A binder for this site on a DUF4157 domain-containing protein from the Bacteroidota/Chlorobiota group faces a mixed surface, where aromatic and aliphatic side chains lie among charged ones. It must cover the greasy patches without stranding polar groups that give up water.

Target sequence: MGNRIEAKGLVEELIAGYKLPEADVIDLFRDVPLDFPIFFRKRLPFLVNRFGMIGITLRGHVWLLEKTKTDNPIWLLGLIRHEAEHVRQQRLEPLLFYPRYLLYWLGNFLNPLPSTNLRDLRKRYARTHGAYRAIPYEIAAYGAGDHLKEILRQSWQK

Starting binder, a 63-residue minibinder: MSKETYDKALYYYKKALKEPTEENYERFNEFLRKNPDVGTSPEFLLESLDAAEKYYEENGALY

Modelled complex:
């Protein structure tokens, strides 16, 4: 039914298959787990893909839309790094992650007088999605993924 | 690699990205299998990265 692969194996396949700078990639993942399964599916758990999600991490398991499997390898590595950050977060707070996540989103969505950052995100990505991106867990994960992509982009811009 | 081969690879990638059907992904994958030097070239990797980032940003994708 679905494609399952361990995150470490997928990262190694991308490094080898695209001749990416192995030392740089390994370093970018040094602070997050890679011993988790990734499931490539046409539909995500709870059909969250209909809400615009292309990946989700639940109980240390990562589901990605099948279409991301053939994305640019640097972009896909950024996505994996993003979800690995969520695996780390969930392992640190296995019971509190989920209620805190929801409360952060609700607070961001319902806030009538947002801070500059929240206002900019809600303007750039619409209210629902900006509220999502402003969740502290998501800020950290997007930041980690974006940093990975920037470092690898610089490695190839010569 | 020829400019025609490069342009076609990028065309197939952008098409699969914009219209994510199984057929479009398979066309892109098959083209890269037939042209293995394209998928590992720095120029293609950077330009397809730009395309992916643009597409997902414009569509407000959530991760």
């Amino acid at each position: 039914m679905g494609n399952r692969i361990e995150a470490k194996g997928l990262v190694e396949e991308l490094i080898a298959g695209y001749k990416l700078p192995e030392a740089d990639v390994i370093d970018l993942f040094r602070d997050v787990p890679l011993d988790f399964p990734i499931f490539f599916r046409k539909r995500l758990p709870f059909l969250v893909n209909r809400f615009g999600m292309i990946g989700i991490t639940l109980r240390g398991h990562v589901w990605l839309l099948e279409k991301t499997k053939t994305d640019n390898p640097i972009w896909l590595l950024g996505l994996i790094r993003h979800e690995a950050e969520h695996v780390r977060q969930q392992r640190l707070e296995p019971l509190l992650f989920y209620p805190r996540y929801l409360l952060y989103w609700l607070g961001n969505f319902l806030n009538p007088l947002p801070s500059t950052n929240l206002r900019d995100l809600r303007k750039r990505y619409a209210r629902t999605h900006g509220a999502y991106r402003a969740i502290p867990y998501e800020i950290a994960a997007y930041g980690a993924g974006d940093h990975l992509k920037e470092i690898l982009r610089q490695s190839w811009q010569k | 690699m020829s400019k025609e081969t490069y342009d076609k690879a990028l065309y197939y990638y952008k098409k699969a990205l914009k219209e994510p059907t199984e057929e479009n992904y398979e066309r892109f994958n098959e083209f890269l299998r037939k042209n293995p030097d394209v998928g590992t070239s720095p120029e293609f990797l950077l330009e397809s990265l730009d395309a992916a980032e643009k597409y997902y940003e414009e569509n407000g994708a959530l991760y």

All structures and outcomes here come from computation, not laboratory measurement. Each candidate alters the current lead, initially the starting binder, and is compared with it. Changes always name binder residues.

What does Glu22→Phe + Tyr56→Lys + Leu62→Gln do?

Prediction: Binding is much weaker. Phe22 cannot keep the salt bridge to target Lys42. Lys56 pairs with target Asp71 but leaves target Ile54, while Gln62 retains the backbone hydrogen bonds to target Gly52 and Ile54. The new polar contacts apparently fail to offset the losses.

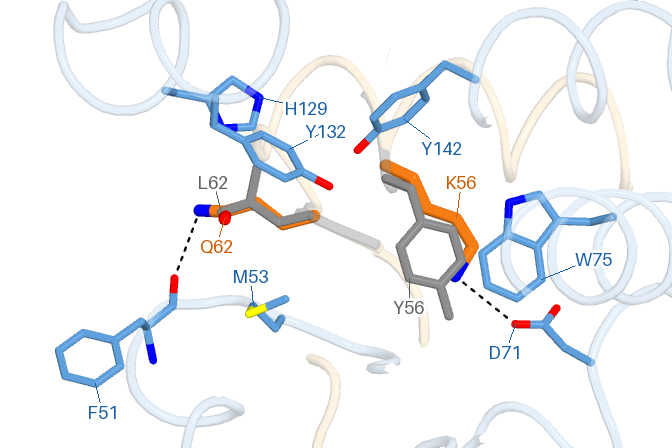
Leu62→Gln and Tyr56→Lys near target Met53, Asp71 and Trp75, with old side chains gray, new ones orange and target residues blue. Here and below, any dashes link polar atoms that lie close in one sampled model; the text follows the consensus of the predictions, so the two can differ.

How does Pro42→His + Glu53→Arg + Tyr55→Lys fare?

Prediction: Binding weakens sharply, and no reliable pose emerges. In the lead's fourth helix, Pro42 rests against target Trp156, and Glu53 pairs with target Lys149 and Arg153. Arginine at 53 would face like charges, a plausible cause.

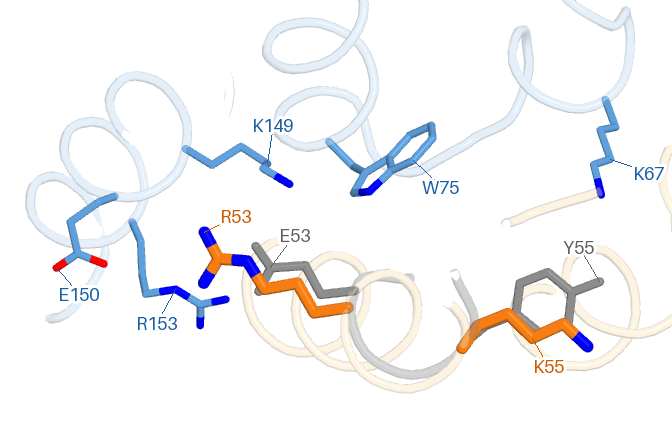
Glu53→Arg and Tyr55→Lys, overlaid on the lead's pose, near target Lys67, Lys149 and Arg153.

What follows from Glu22→Pro + Ala52→Met + Glu53→Lys + Tyr55→His?

Prediction: Binding is far weaker, with no dependable placement. The charge at 53 again reverses, the acid facing target Lys42 disappears, and methionine may crowd target Trp75 where alanine fits.

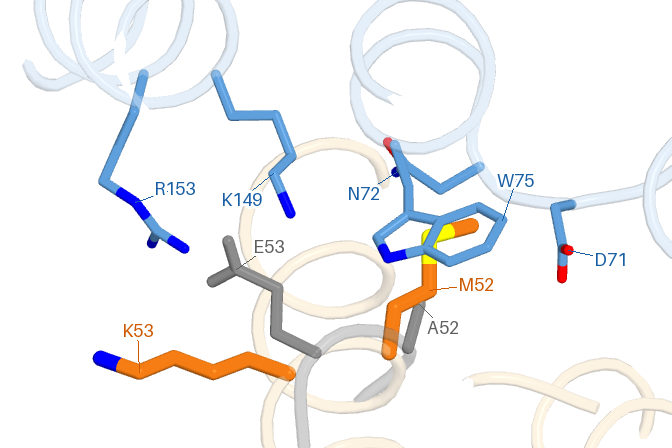
Ala52→Met and Glu53→Lys, overlaid on the lead's pose, near target Trp75, Lys149 and Arg153.

What about Ala52→Trp + Glu53→Trp?

Prediction: Binding drops steeply, and the pose is uncertain. No positive charge is added here, so lost salt bridges, excess bulk beside target Trp75, or both may be responsible.

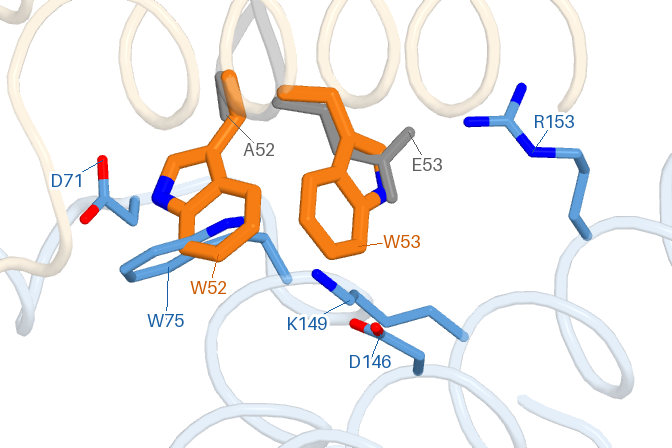
Glu53→Trp and Ala52→Trp, overlaid on the lead's pose, near target Trp75, Lys149 and Arg153.

Where does Ser48→Ala + Asp50→Thr + Leu62→Met lead?

Prediction: To much weaker binding. Ala48 lacks the hydroxyl that bonds to target Asn72, and Thr50 reduces a salt bridge with target Arg153 to a neutral hydrogen bond. Met62 adds packing against target Phe51, seemingly too little to compensate.

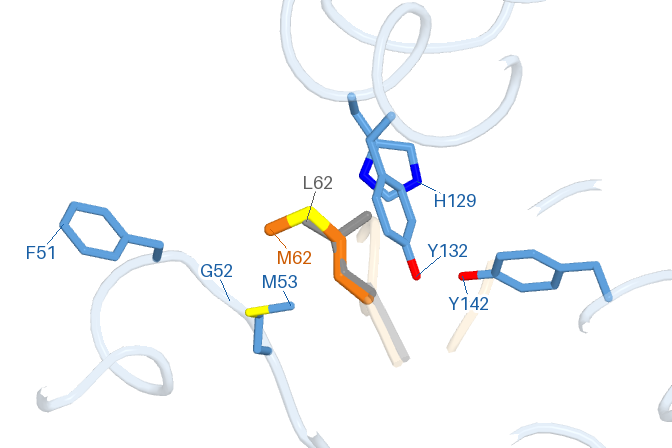
Leu62→Met near target Phe51, Met53, His129 and Tyr132.

What happens with Tyr13→Ala + Leu49→Ile + Asp50→Ser?

Prediction: Binding is greatly weakened, without a trustworthy pose. The changes remove Tyr13's hydrogen bonds to target Asp71 and Asn72, along with Asp50's charge. Isoleucine, branched near the backbone, may also fit worse than leucine against target Ile74 and Trp75.

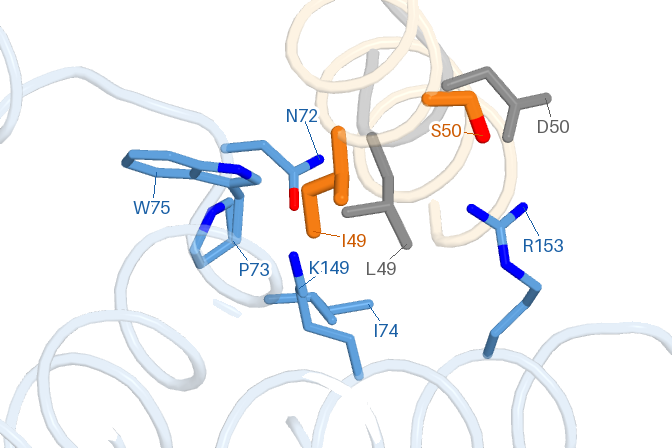
Leu49→Ile and Asp50→Ser, overlaid on the lead's pose, near target Ile74, Trp75 and Arg153.

How does Glu22→Asp + Phe28→Tyr + Glu57→Asp compare?

Prediction: Binding is stronger, and this becomes the current lead. Asp22 still pairs with target Lys42, Asp57 still bonds to target Arg124 and Tyr125, and Tyr28 only grazes target Thr70. Shorter acids may lose less flexibility on binding, but the contacts do not explain the gain.

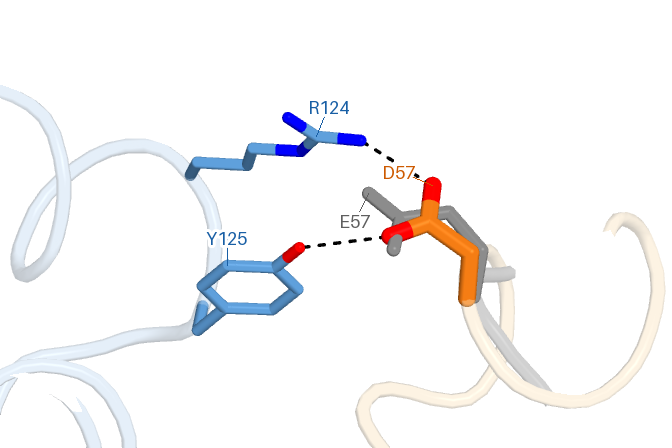
Glu57→Asp beside target Arg124 and Tyr125.

What comes of Tyr13→His + Tyr25→Met + Ala52→Ser + Tyr55→Phe?

Prediction: Stronger binding results, and all four changes carry forward. Ser52 stays against target Trp75 and adds a hydrogen bond to target Asp71, which His13 also engages. Met25 preserves packing on target Lys67, while Phe55 has no lasting partner. Serine's small polar side chain may help, though no change is tested alone.

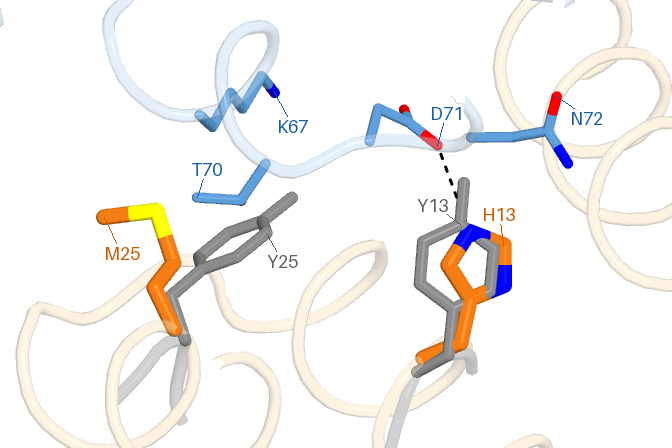
Tyr13→His and Tyr25→Met near target Lys67, Asp71 and Asn72.

What is the effect of Leu62→Tyr + Tyr63→Gln?

Prediction: Binding is about the same, so the lead stays. In the binder's tail, Tyr62 keeps the backbone bonds and packing of leucine. Gln63 loses contact with target Trp75 but hydrogen-bonds to target His82, possibly an even trade.

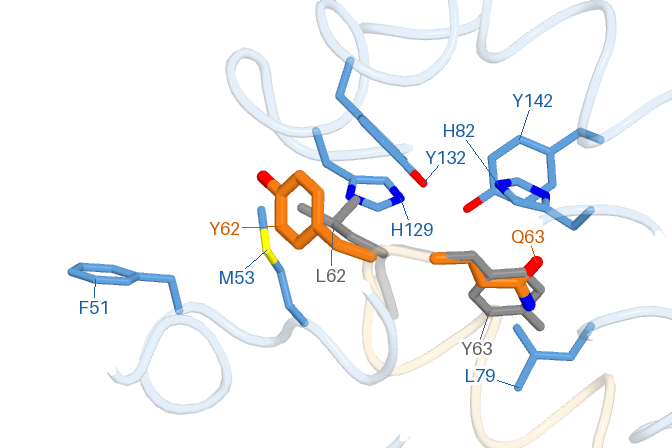
Tyr63→Gln and Leu62→Tyr near target Met53, His82, Tyr132 and Tyr142.

And Pro42→Val + Leu62→Phe + Tyr63→Ile?

Prediction: Binding becomes much weaker. Val42 still touches target Trp156, but the tail slips by one residue. Phe62 takes Tyr63's pocket among target Ile54, Trp75, Leu79, His82 and Tyr142, while Ile63 moves toward target Tyr101. This shifted arrangement is probably a poorer fit.

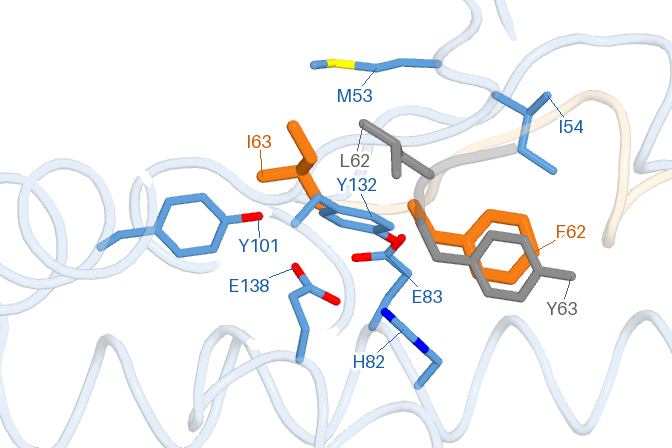
Tyr63→Ile and Leu62→Phe, with the earlier binder overlaid on the new pose, near target Ile54, His82 and Tyr101.

How does His13→Asn + Ser52→Trp + Tyr63→Ile turn out?

Prediction: Binding falls far below the lead's. Positions 13 and 52 both lose their hydrogen bonds to target Asp71, and Trp52 leans on that acid, perhaps shielding it from water. Ile63 stays in the pocket but misses target Trp75 and, unlike glutamine, has no polar side chain to offer.

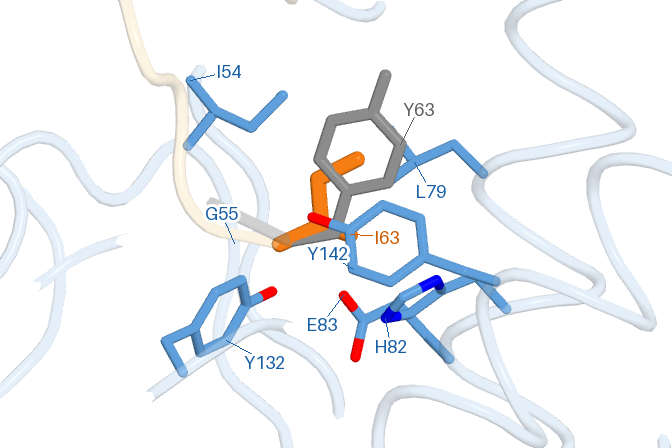
Tyr63→Ile among target Ile54, Leu79, His82 and Tyr142.

What does Leu45→Phe + Ser52→Ala bring?

Prediction: Far weaker binding. Phe45 extends its packing to target Leu20 and Ile74, yet target Asp71 loses its hydrogen bonds from binder positions 13 and 52. The larger ring may disturb the fit; touching more residues need not mean fitting better.

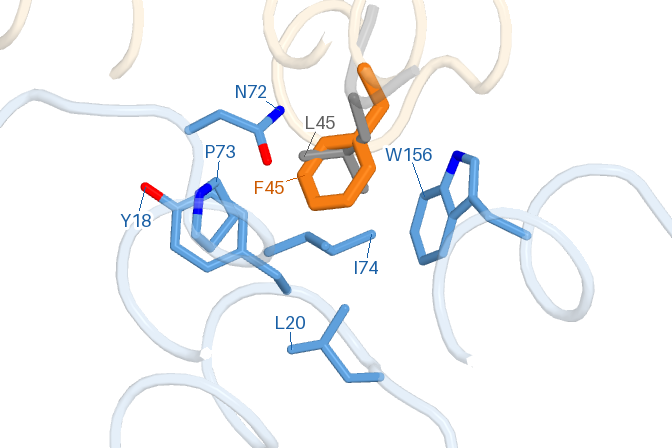
Leu45→Phe among target Tyr18, Leu20, Pro73, Ile74 and Trp156.

What happens with Asn29→Met + Gly39→Ala?

Prediction: Binding strengthens, making this the current lead. Met29 packs against target Thr70, as asparagine did, but with a less polar surface. Ala39 only brushes target Tyr18, while neighboring binder Thr40 gains contact with target Lys19. Both new residues favor helices, which may steady the binder.

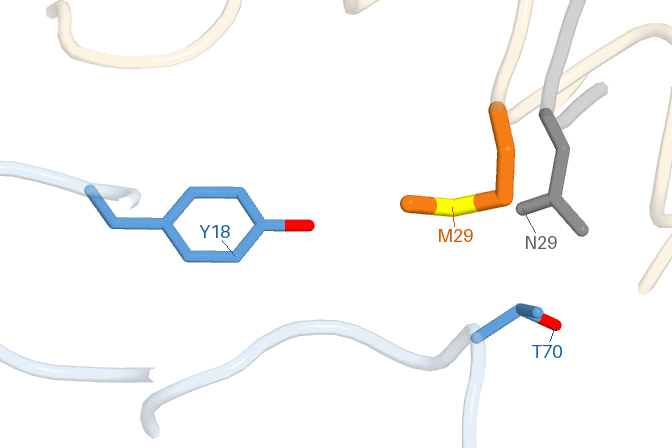
Asn29→Met with target Thr70 and Tyr18.

How does Met25→Arg + Ser52→Ala + Leu62→Ile fare?

Prediction: Binding is essentially unchanged, and the lead stands. Arg25 gains a salt bridge to target Glu66 but approaches the like-charged target Lys42. Ala52 gives up its hydrogen bond to target Asp71, binder His13 switches to that residue's backbone, and Ile62 preserves leucine's contacts. Gains and losses may cancel.

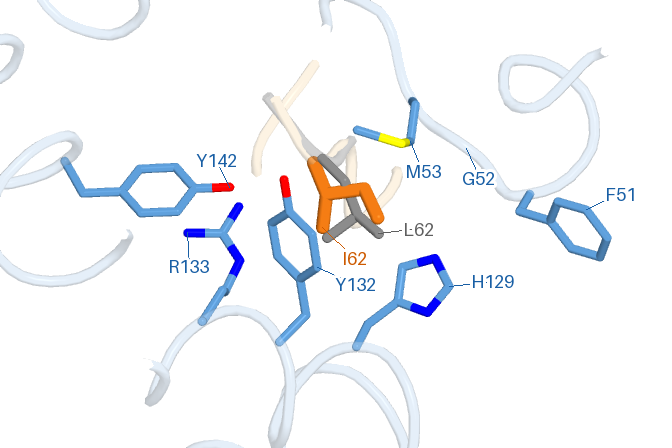
Leu62→Ile near target Met53, His129 and Tyr132.

What does Tyr56→Gly + Gly60→Asn do?

Prediction: Binding holds roughly level, and the changes are not kept. Gly56 abandons target Ile54, Asp71 and Trp75, and binder Asp57 loses its partners. Asn60 packs on target Tyr125, and binder Tyr63 gains a hydrogen bond to target Trp75. The contacts do not readily explain why such losses are tolerated.

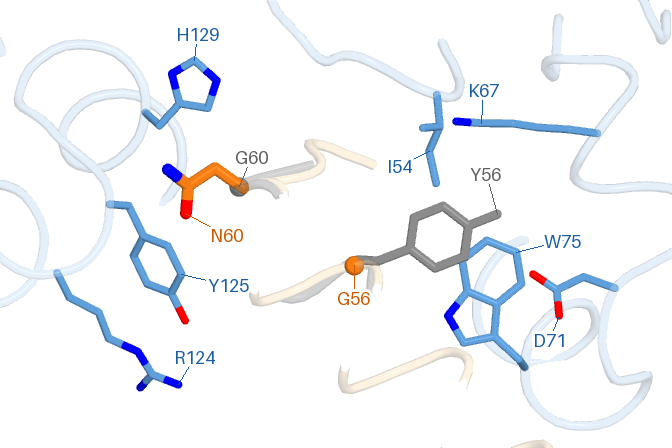
Tyr56→Gly and Gly60→Asn near target Ile54, Asp71, Trp75 and Tyr125.

What follows from Asp50→Leu + Glu53→Lys?

Prediction: Binding is much weaker, with no credible pose. Both acids facing target Arg153 vanish, and lysine would add positive charge beside target Lys149, probably turning attraction into repulsion.

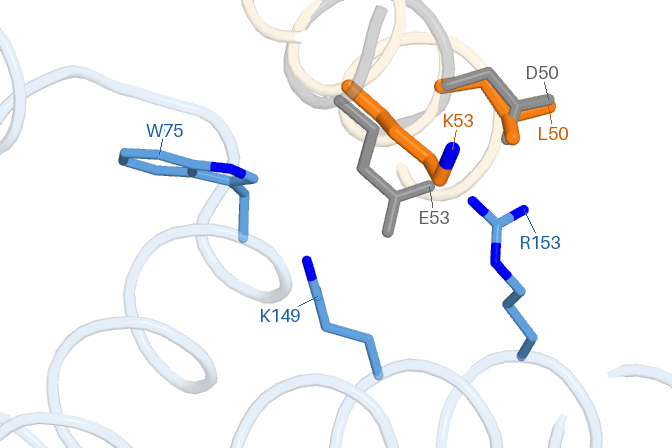
Glu53→Lys and Asp50→Leu, overlaid on the lead's pose, near target Lys149 and Arg153.

The best design is the lead reached with Asn29→Met + Gly39→Ala, which also carries Tyr13→His + Glu22→Asp + Tyr25→Met + Phe28→Tyr + Ala52→Ser + Tyr55→Phe + Glu57→Asp. Its predicted binding is much stronger than the starting binder's, and its interface is modelled with confidence.

Final sequence: MSKETYDKALYYHKKALKEPTDENMERYMEFLRKNPDVATSPEFLLESLDASEKFYDENGALY

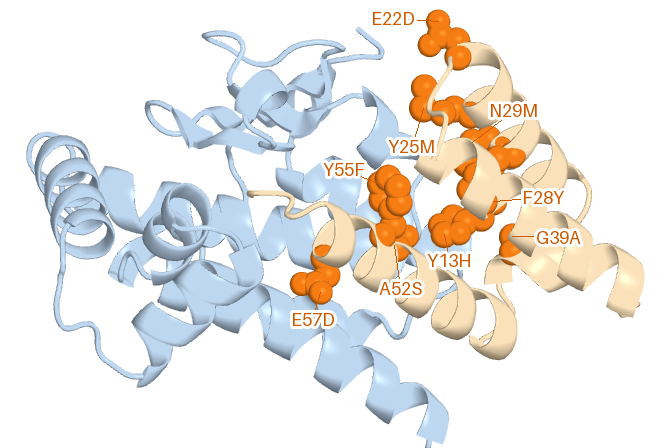
The whole final complex, with the target pale blue, the binder pale orange and side chains differing from the start as orange spheres.

What does this target want? Since changes come in groups, individual roles remain inferences. The predictions favor acids at binder positions 50 and 53, facing the target's Arg153 and Lys149 patch, with aspartates at 22 and 57 for target Lys42 and Arg124. They favor leucines at 45 and 49 against target Pro73, Ile74 and Trp75, a small residue at 52, and hydrogen-bonding groups at 13 and 48 for target Asp71 and Asn72. Methionines suit 25 and 29.

In the tail, they favor backbone pairing from position 62, where leucine, isoleucine or tyrosine can serve, and tyrosine or possibly glutamine in the pocket at 63. Tyr56 appears less essential than its contacts suggest. The predictions disfavor removing or reversing the charges at 50 and 53, adding bulk at 45 or 52, placing isoleucine at 63, and shifting the tail out of register.